User: Which surface of the lipoprotein-releasing system ATP-binding protein LolD does this 67-residue minibinder cover?

Target: MASPTTAAKTQPDAPAAPPAPILETRKLVKRYPNGDVLAVDNVSLSIEPGEYVSIMGPSGSGKSTLMNLLGGLDTPTSGEVLFQGKPYGAFGSLDALRAKHLGYVFQSFHLLPTLTALENVQVPMFESSRTAPERQAAAVELLKLVHMEHRAGHSPLRLSVGERQRVAIARSLANNPEVLLADEPTGNLDSKNGAEVLDLFDKIHREHGVTLVVITHGGEVAERAERLLTYRDGRVVADQRR

Starting binder: MFPKETYLKFAEMFEGVAEELDKGNEEVAEEFAEEMAIINFSVRGVKTAEDYRALAKLFREKAEEAE

The predicted pose of the binder on its target:
């Protein structure tokens, strides 16, 4: 039987400094103070620019905590997260890092219910240097990308769950992020809408070179990713490339 | 610039958070701040009720300019 490792061509001993990973963790720990739960237990990993990575594990494994740390939405108990070689702790404020470089898609869409779809897509653009016509034009193009231009004037209350997720994907791209982080992005969707969302991710990744990190318990997402990290009890227990 | 009504919608949200902070409901304000970060709405240094009221005032001023 051929060894799975025969497809691996990585040469770890190069003397010249390789380009920095786009995301990296070093001995990352997150402990919640009440209950001794170690949601992230000494995790060191690196993600290269342009990778499509799936992080798969059961509910309660800590994978959403890991994603929030990678996304600068939470702070570690110890260890560090780095963006392009710079530790998150060395930034004066993570707001600018998140707004400029990172995009998010969550299972719960987090659309603002009093805003239209078009307004929701523009929310991340609020402090950008773009003029109001530029923001609106960019948001219209993003809604076209996700096939929601015909619902631009609708509030989330009038959108199906599949339509809400497509608007959330458009919003995640508002500032042309280098990294897109998705937490169970198809978890509230039927199989048809779920497949369509994954097709959008494939297109975005392929055509724009965005680094894509997807957290899931579902095998369909894992089959689309180039790299699968298996996460259990706060640890990465397997790291497989396709 | 957003339409006038959009700026007013944001101002009302910020005023609501300030009211909850005045009552001591810091958990509500923490949840709001987490939701804003999740959707990449960058508001620097906004942590106290006074900060949220100042931000709401700014947005109401922008709403008047948006006519």
């Amino acid at each position: 039987m051929a060894s799975p490792t025969t497809a691996a061509k990585t040469q770890p001993d190069a003397p010249a400094a390789p380009p920095a990973p786009i995301l990296e963790t070093r001995k990352l720990v997150k402990r919640y103070p009440n209950g001794d739960v170690l949601a992230v237990d000494n995790v060191s990993l690196s993600i290269e620019p342009g990778e499509y990575v799936s992080i798969m594990g059961p509910s309660g494994s800590g994978k959403s905590t890991l994603m929030n740390l990678l996304g600068g939405l939470d702070t570690p108990t110890s260890g560090e997260v780095l963006f392009q070689g710079k530790p998150y702790g060395a930034f004066g404020s993570l707001d600018a890092l998140r707004a400029k470089h990172l995009g998010y898609v969550f299972q719960s869409f987090h659309l603002l219910p009093t805003l239209t779809a078009l307004e929701n897509v523009q929310v991340p653009m609020f402090e950008s240097s773009r003029t109001a016509p530029e923001r609106q034009a960019a948001a219209v193009e993003l809604l076209k990308l996700v096939h929601m231009e015909h619902r631009a004037g609708h509030s989330p209350l009038r959108l199906s769950v599949g339509e809400r997720q497509r608007v959330a994907i458009a919003r995640s791209l508002a500032n042309n992020p280098e990294v897109l982080l998705a937490d169970e992005p198809t978890g509230n969707l039927d199989s048809k809408n779920g497949a369509e969302v994954l097709d959008l991710f494939d297109k975005i990744h392929r055509e724009h070179g965005v680094t894509l990190v997807v957290i899931t318990h579902g095998g369909e997402v894992a089959e689309r990713a180039e790299r699968l990290l298996t996460y259990r009890d706060g640890r990465v227990v397997a790291d497989q490339r396709r | 610039m957003f339409p006038k009504e959009t700026y007013l919608k944001f101002a009302e949200m910020f005023e609501g958070v300030a009211e909850e902070l005045d009552k001591g409901n810091e958990e509500v304000a923490e949840e709001f701040a987490e939701e804003m970060a999740i959707i990449n709405f960058s508001v620097r240094g906004v942590k106290t009720a006074e900060d949220y009221r100042a931000l709401a005032k700014l947005f109401r001023e922008k709403a008047e300019e948006a006519e």

Reply: It covers a patch of helices, loops and a strand, where LolD's hydrophobic Leu112, Val123 and Phe126 lie among charged residues such as Asp95, Arg98 and Glu119. All structures and binding changes here are computed predictions, not measurements.

User: The starting design is our baseline. What does editing the binder's methionine 1 to glycine do?

Reply: Met1, in the opening loop, only grazes the target's Ala132 and Arg135. The edit is expected to make little difference, so the baseline stays. Gly1 makes a backbone hydrogen bond to Arg135. Elsewhere, binder Arg44 settles against LolD's Asp95 while binder Tyr7 leaves LolD's Phe126, so gains and losses may cancel.

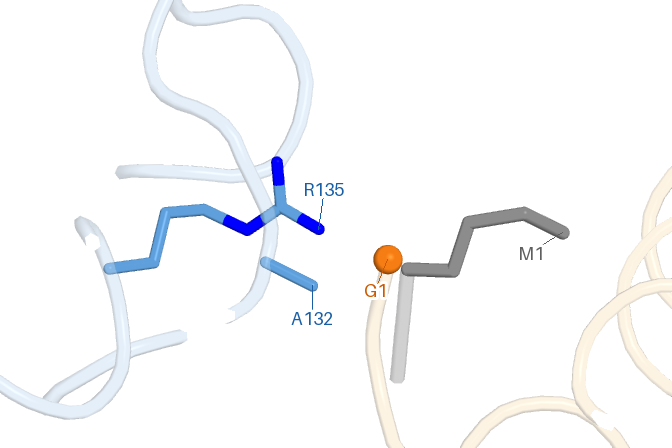
Methionine 1 to glycine near Ala132 and Arg135, with the old side chain gray, the new residue orange and target residues blue. Only one of the repeated predictions is pictured each time, with dashes for its possible hydrogen bonds; the discussion ignores those that don't recur across predictions.

User: What about phenylalanine 41 to isoleucine, arginine 44 to tryptophan and phenylalanine 59 to valine?

Reply: Loop residue Phe41 rests on the target's Val123 and Phe126, nearby Arg44 brushes its Asp95 and Glu127, and Phe59 in helix 3 also meets Phe126. This step is expected to hurt. No reliable pose emerges, but shrinking both aromatic residues may leave Phe126 poorly covered.

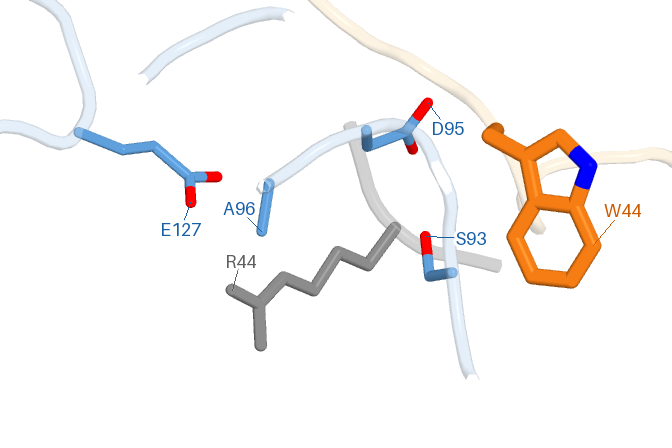
Arginine 44 to tryptophan, overlaid on the earlier pose near target Asp95 and Glu127.

User: And methionine 1 to serine, alanine 37 to tryptophan and asparagine 40 to tryptophan?

Reply: Met1 has only its light contacts, and Ala37 in helix 2 skims LolD's Leu73, Arg98 and Tyr104. Loop residue Asn40 hydrogen-bonds to the target backbone at Arg98 and Leu102, lying against Arg98, Tyr104 and Pro124. Together, the edits are expected to hurt badly. The binder's placement is uncertain; two tryptophans may overcrowd this area.

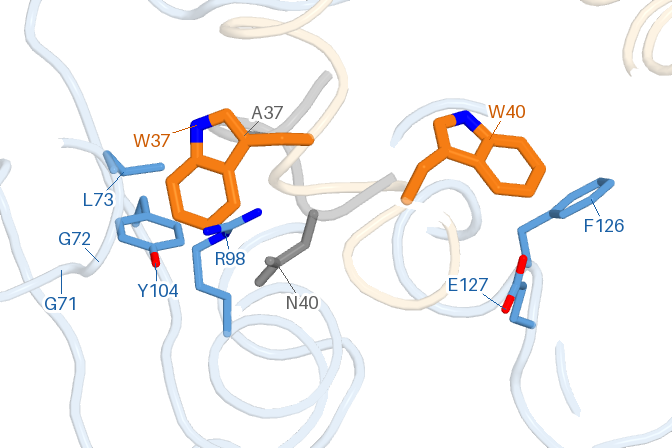
Asparagine 40 and alanine 37 to tryptophan, overlaid on the earlier pose near target Leu73, Arg98 and Tyr104.

User: How does lysine 9 to leucine fare?

Reply: Lys9, in helix 1, forms a salt bridge with LolD's Glu119, touches Thr114 and Leu115, and hydrogen-bonds to Thr114's backbone. Leucine is expected to hurt. Its contacts are unresolved, but its side chain can make neither polar interaction, which probably explains the cost.

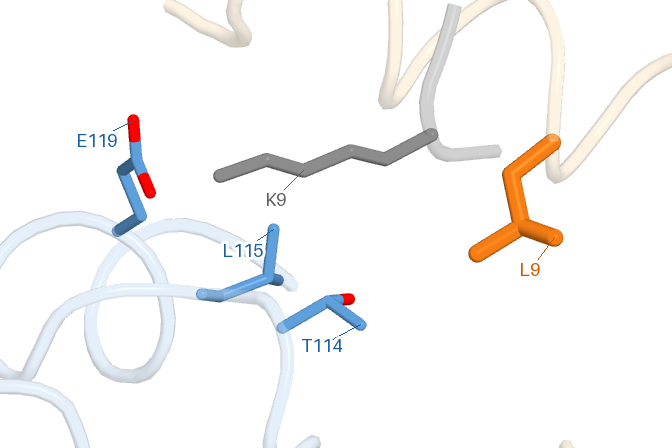
Lysine 9 to leucine beside target Thr114, Leu115 and Glu119.

User: Suppose we combine phenylalanine 2 to leucine, lysine 9 to arginine and asparagine 40 to histidine?

Reply: Phe2, in the opening loop, leans on LolD's Gln122 and Phe126, while Lys9 holds its salt bridge and Asn40 its bonds to the target backbone. The combination is expected to hurt. Leucine may cover less surface, but without a dependable pose or separate edits, the cause stays open.

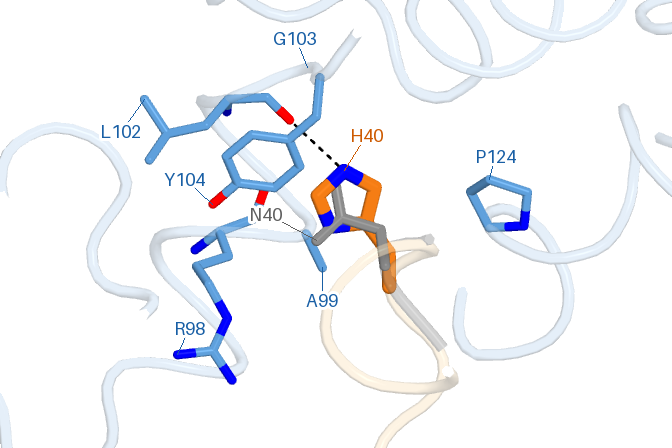
Asparagine 40 to histidine among target Arg98, Leu102, Tyr104 and Pro124.

User: What of phenylalanine 2 to tyrosine, tyrosine 52 to leucine and phenylalanine 59 to tyrosine?

Reply: Both phenylalanines touch the target's Phe126, whereas Tyr52 in helix 3 has no consistent contact with LolD. These edits are expected to hurt, and the binder cannot be placed reliably. The added hydroxyls might suit the hydrophobic patch poorly, or losing Tyr52 might unsettle the binder's fold.

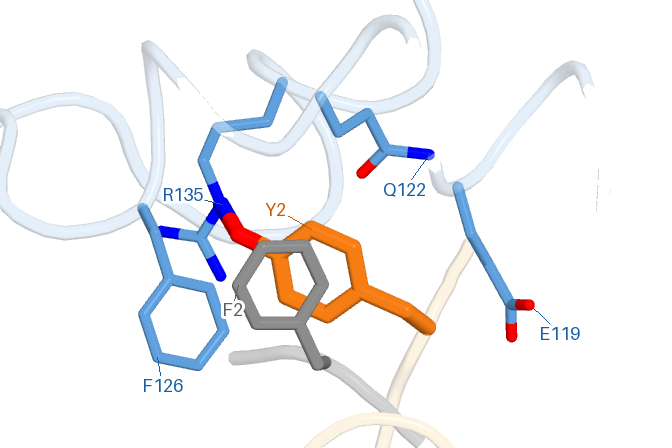
Phenylalanine 2 to tyrosine near target Gln122, Phe126 and Arg135.

User: And phenylalanine 41 to tryptophan alone?

Reply: Phe41 sits against LolD's Val123 and Phe126, and enlarging it is expected to hurt. The new arrangement is unclear, but the space may be too tight for a double ring.

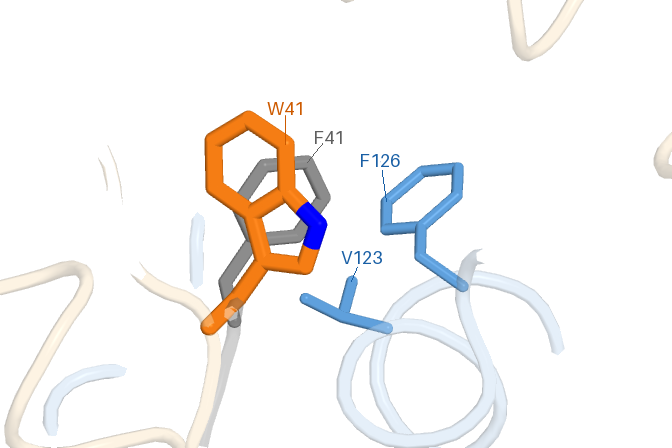
Phenylalanine 41 to tryptophan beside target Val123 and Phe126.

User: What about phenylalanine 41 to aspartate?

Reply: This removes the same ring from the target's Val123 and Phe126, and is expected to hurt severely. No trustworthy pose results, though burying a charge against hydrophobic residues is generally costly. The variants at this position suggest that both shape and hydrophobicity matter.

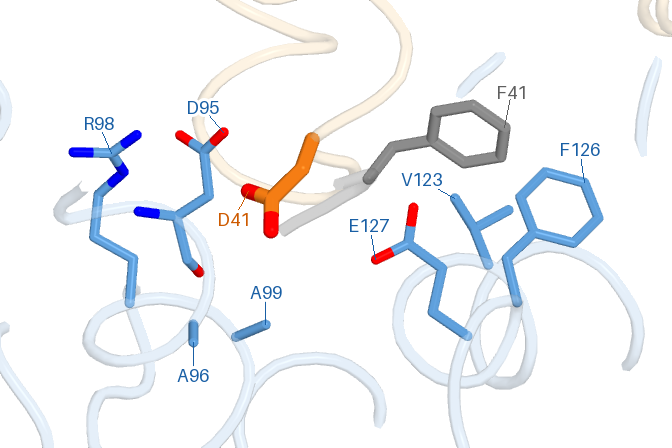
Phenylalanine 41 to aspartate near target Asp95, Val123, Phe126 and Glu127.

User: How about phenylalanine 2 to tryptophan, asparagine 40 to histidine and arginine 44 to lysine?

Reply: Phe2 contacts LolD's Gln122 and Phe126, Asn40 bonds to its backbone at Arg98 and Leu102, and Arg44 just reaches its Asp95 and Glu127. This step is expected to help greatly and becomes the baseline.

Trp2 keeps the old contacts, adds the target's Met125 and Arg135, and hydrogen-bonds to Phe126's backbone. His40 retains the Leu102 bond, loses the Arg98 bond, and nestles against Arg98, Ala99, Tyr104 and Pro124. Lys44 only grazes Asp95. Tryptophan's broader ring and hydrogen-bond donor offer a plausible explanation, but no edit is isolated, and His40 also appears in an unfavorable combination.

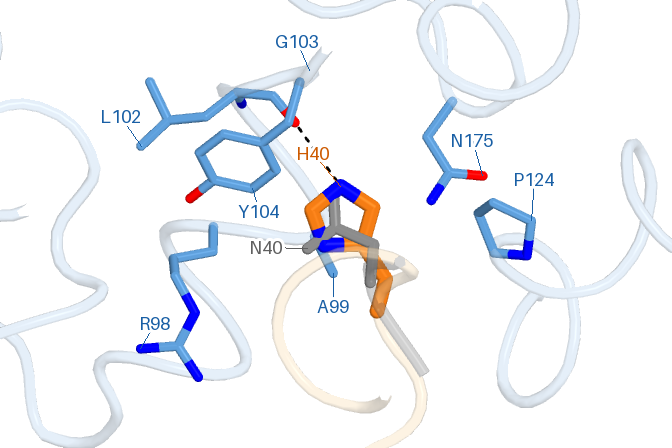
Asparagine 40 to histidine among target Arg98, Ala99, Leu102, Tyr104 and Pro124.

User: From that baseline, what does glutamate 35 to methionine do?

Reply: Glu35, in helix 2, lies against LolD's His110. The edit is expected to hurt. Met35 touches both His110 and Leu112, but the binder's Tyr7, Phe10 and Ser42 lose contact with the target's Phe126, Leu115 and Asp95, respectively. The local gain seems to compromise the wider fit.

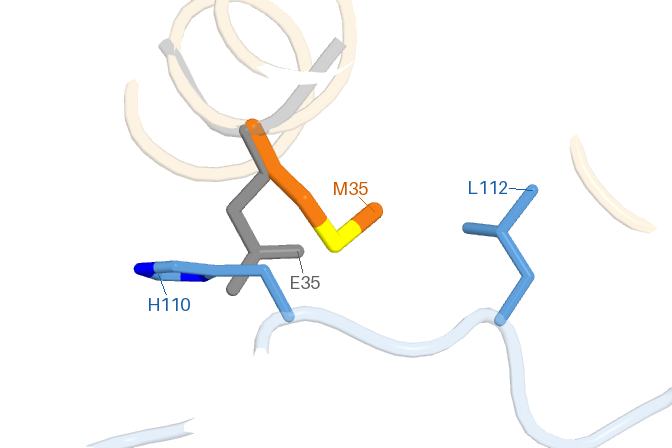
Glutamate 35 to methionine beside target His110 and Leu112.

User: And alanine 37 to lysine?

Reply: Ala37 scarcely reaches the target's Leu73 and Arg98 from helix 2. Lysine is expected to help, and it joins the baseline. Lys37 now rests against both residues. Its long hydrocarbon stem probably fills a gap, while its flexibility could keep the positive tip away from Arg98's charge.

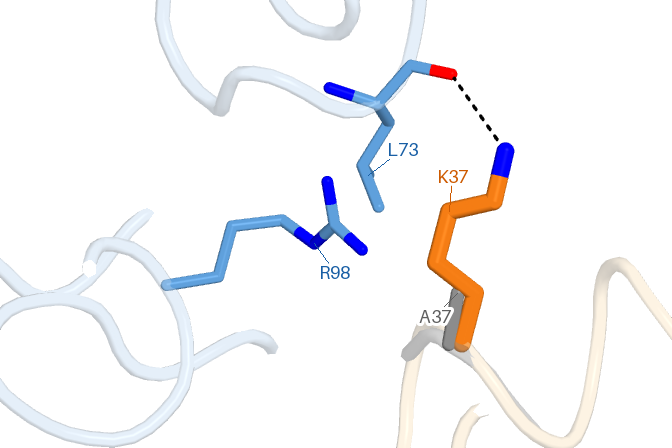
Alanine 37 to lysine beside target Leu73 and Arg98.

User: What happens with lysine 9 to arginine, glutamate 35 to glutamine and isoleucine 39 to tryptophan?

Reply: Lys9 meets LolD's Thr114, Leu115 and Glu119, and Glu35 now hydrogen-bonds to its His110. Ile39, in helix 2, fits against the target's Leu112, Val123 and Arg171. The step is expected to hurt considerably.

Arg9 keeps the salt bridge but leaves Thr114, Gln35 touches His110 without the hydrogen bond, and Trp39 loses Arg171. Binder Tyr7 also parts from Phe126, and binder Phe10 from Leu112 and Val123. The bulky tryptophan may wedge helix 1 away, though the other edits could contribute.

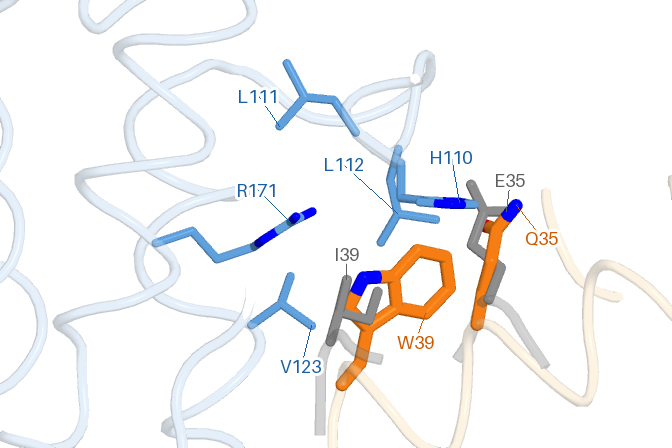
Isoleucine 39 to tryptophan and glutamate 35 to glutamine near target His110, Leu112, Val123 and Arg171.

User: What about glutamate 35 to proline, isoleucine 38 to valine and serine 42 to alanine?

Reply: Glu35 and loop residue Ser42 hydrogen-bond to LolD's His110 and Asp95, respectively. Ile38, in helix 2, covers the target's Leu73, Tyr104, Phe106 and His110. Replacing all three is expected to hurt a great deal. The pose is uncertain, but proline may distort the helix, valine offers less surface, and alanine lacks serine's hydroxyl.

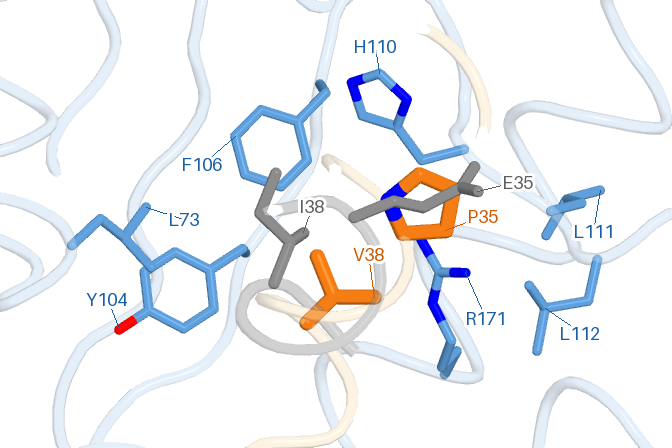
Isoleucine 38 to valine and glutamate 35 to proline near target Leu73, Tyr104, Phe106 and His110.

User: And tryptophan 2 to isoleucine, proline 3 to tryptophan and methionine 13 to isoleucine?

Reply: Trp2 spans LolD's Gln122, Met125, Phe126 and Arg135, neighboring Pro3 brushes Arg135, and Met13 in helix 1 touches the target's Leu112. This step is expected to hurt sharply. On the target, Ile2 merely skims Leu118, Glu119 and Gln136, Trp3 meets Ala132, and Ile13 grazes Thr114. Binder Met1 also loses the backbone hydrogen bond it makes to Arg135 in the baseline. The opening loop appears to lose its anchor, with no rescue from the adjacent tryptophan.

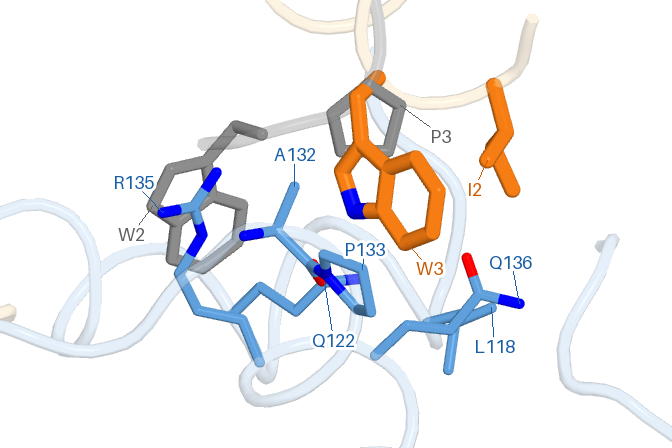
Tryptophan 2 to isoleucine and proline 3 to tryptophan near target Gln122, Ala132 and Arg135, with the old binder overlaid on the new pose.

User: What does phenylalanine 10 to isoleucine do?

Reply: From helix 1, Phe10 reaches LolD's Leu112, Leu115, Val123 and Phe126. The edit is expected to hurt. Ile10 makes no lasting contact with the target, suggesting that the shorter, branched side chain cannot reach this patch.

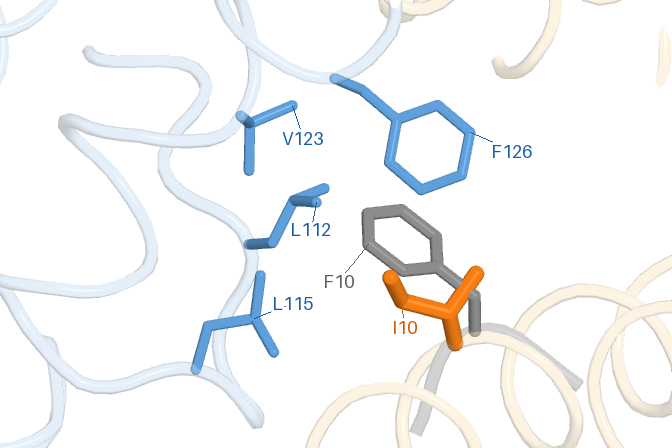
Phenylalanine 10 to isoleucine near target Leu112, Leu115, Val123 and Phe126.

User: Which design comes out best overall?

Reply: It carries phenylalanine 2 to tryptophan, alanine 37 to lysine, asparagine 40 to histidine and arginine 44 to lysine. Its interface is confidently modelled, and it is predicted to bind far better than the start.

Final binder: MWPKETYLKFAEMFEGVAEELDKGNEEVAEEFAEEMKIIHFSVKGVKTAEDYRALAKLFREKAEEAE

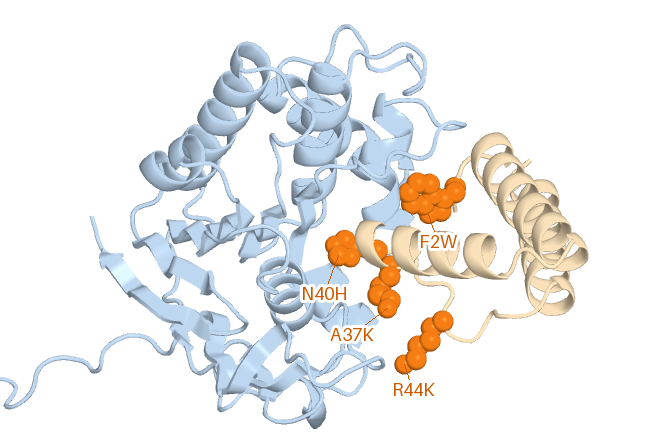
The final complex, with LolD pale blue, the binder pale orange and side chains that differ from the start as orange spheres.

User: So what does this target want from a binder?

Reply: The predictions favor well-fitted hydrophobic side chains over LolD's Leu112, Val123 and Phe126. Single edits support phenylalanine at binder positions 10 and 41. Contacts and combined edits suggest tryptophan at 2, isoleucine at 38 and 39, and phenylalanine at 59.

Around that core, they favor lysine at 9 for the target's Glu119, glutamate at 35 for His110, and lysine at 37 against Leu73 and Arg98. Histidine at 40 and serine at 42 supply hydrogen bonds to LolD's Leu102 backbone and Asp95, though their separate value is untested.

They disfavor a negative charge or larger ring at 41, a shorter side chain at 10, and hydrophobic replacements at 9 or 35. Less certainly, they argue against proline in helix 2 and tryptophan at 37, 39 or 40.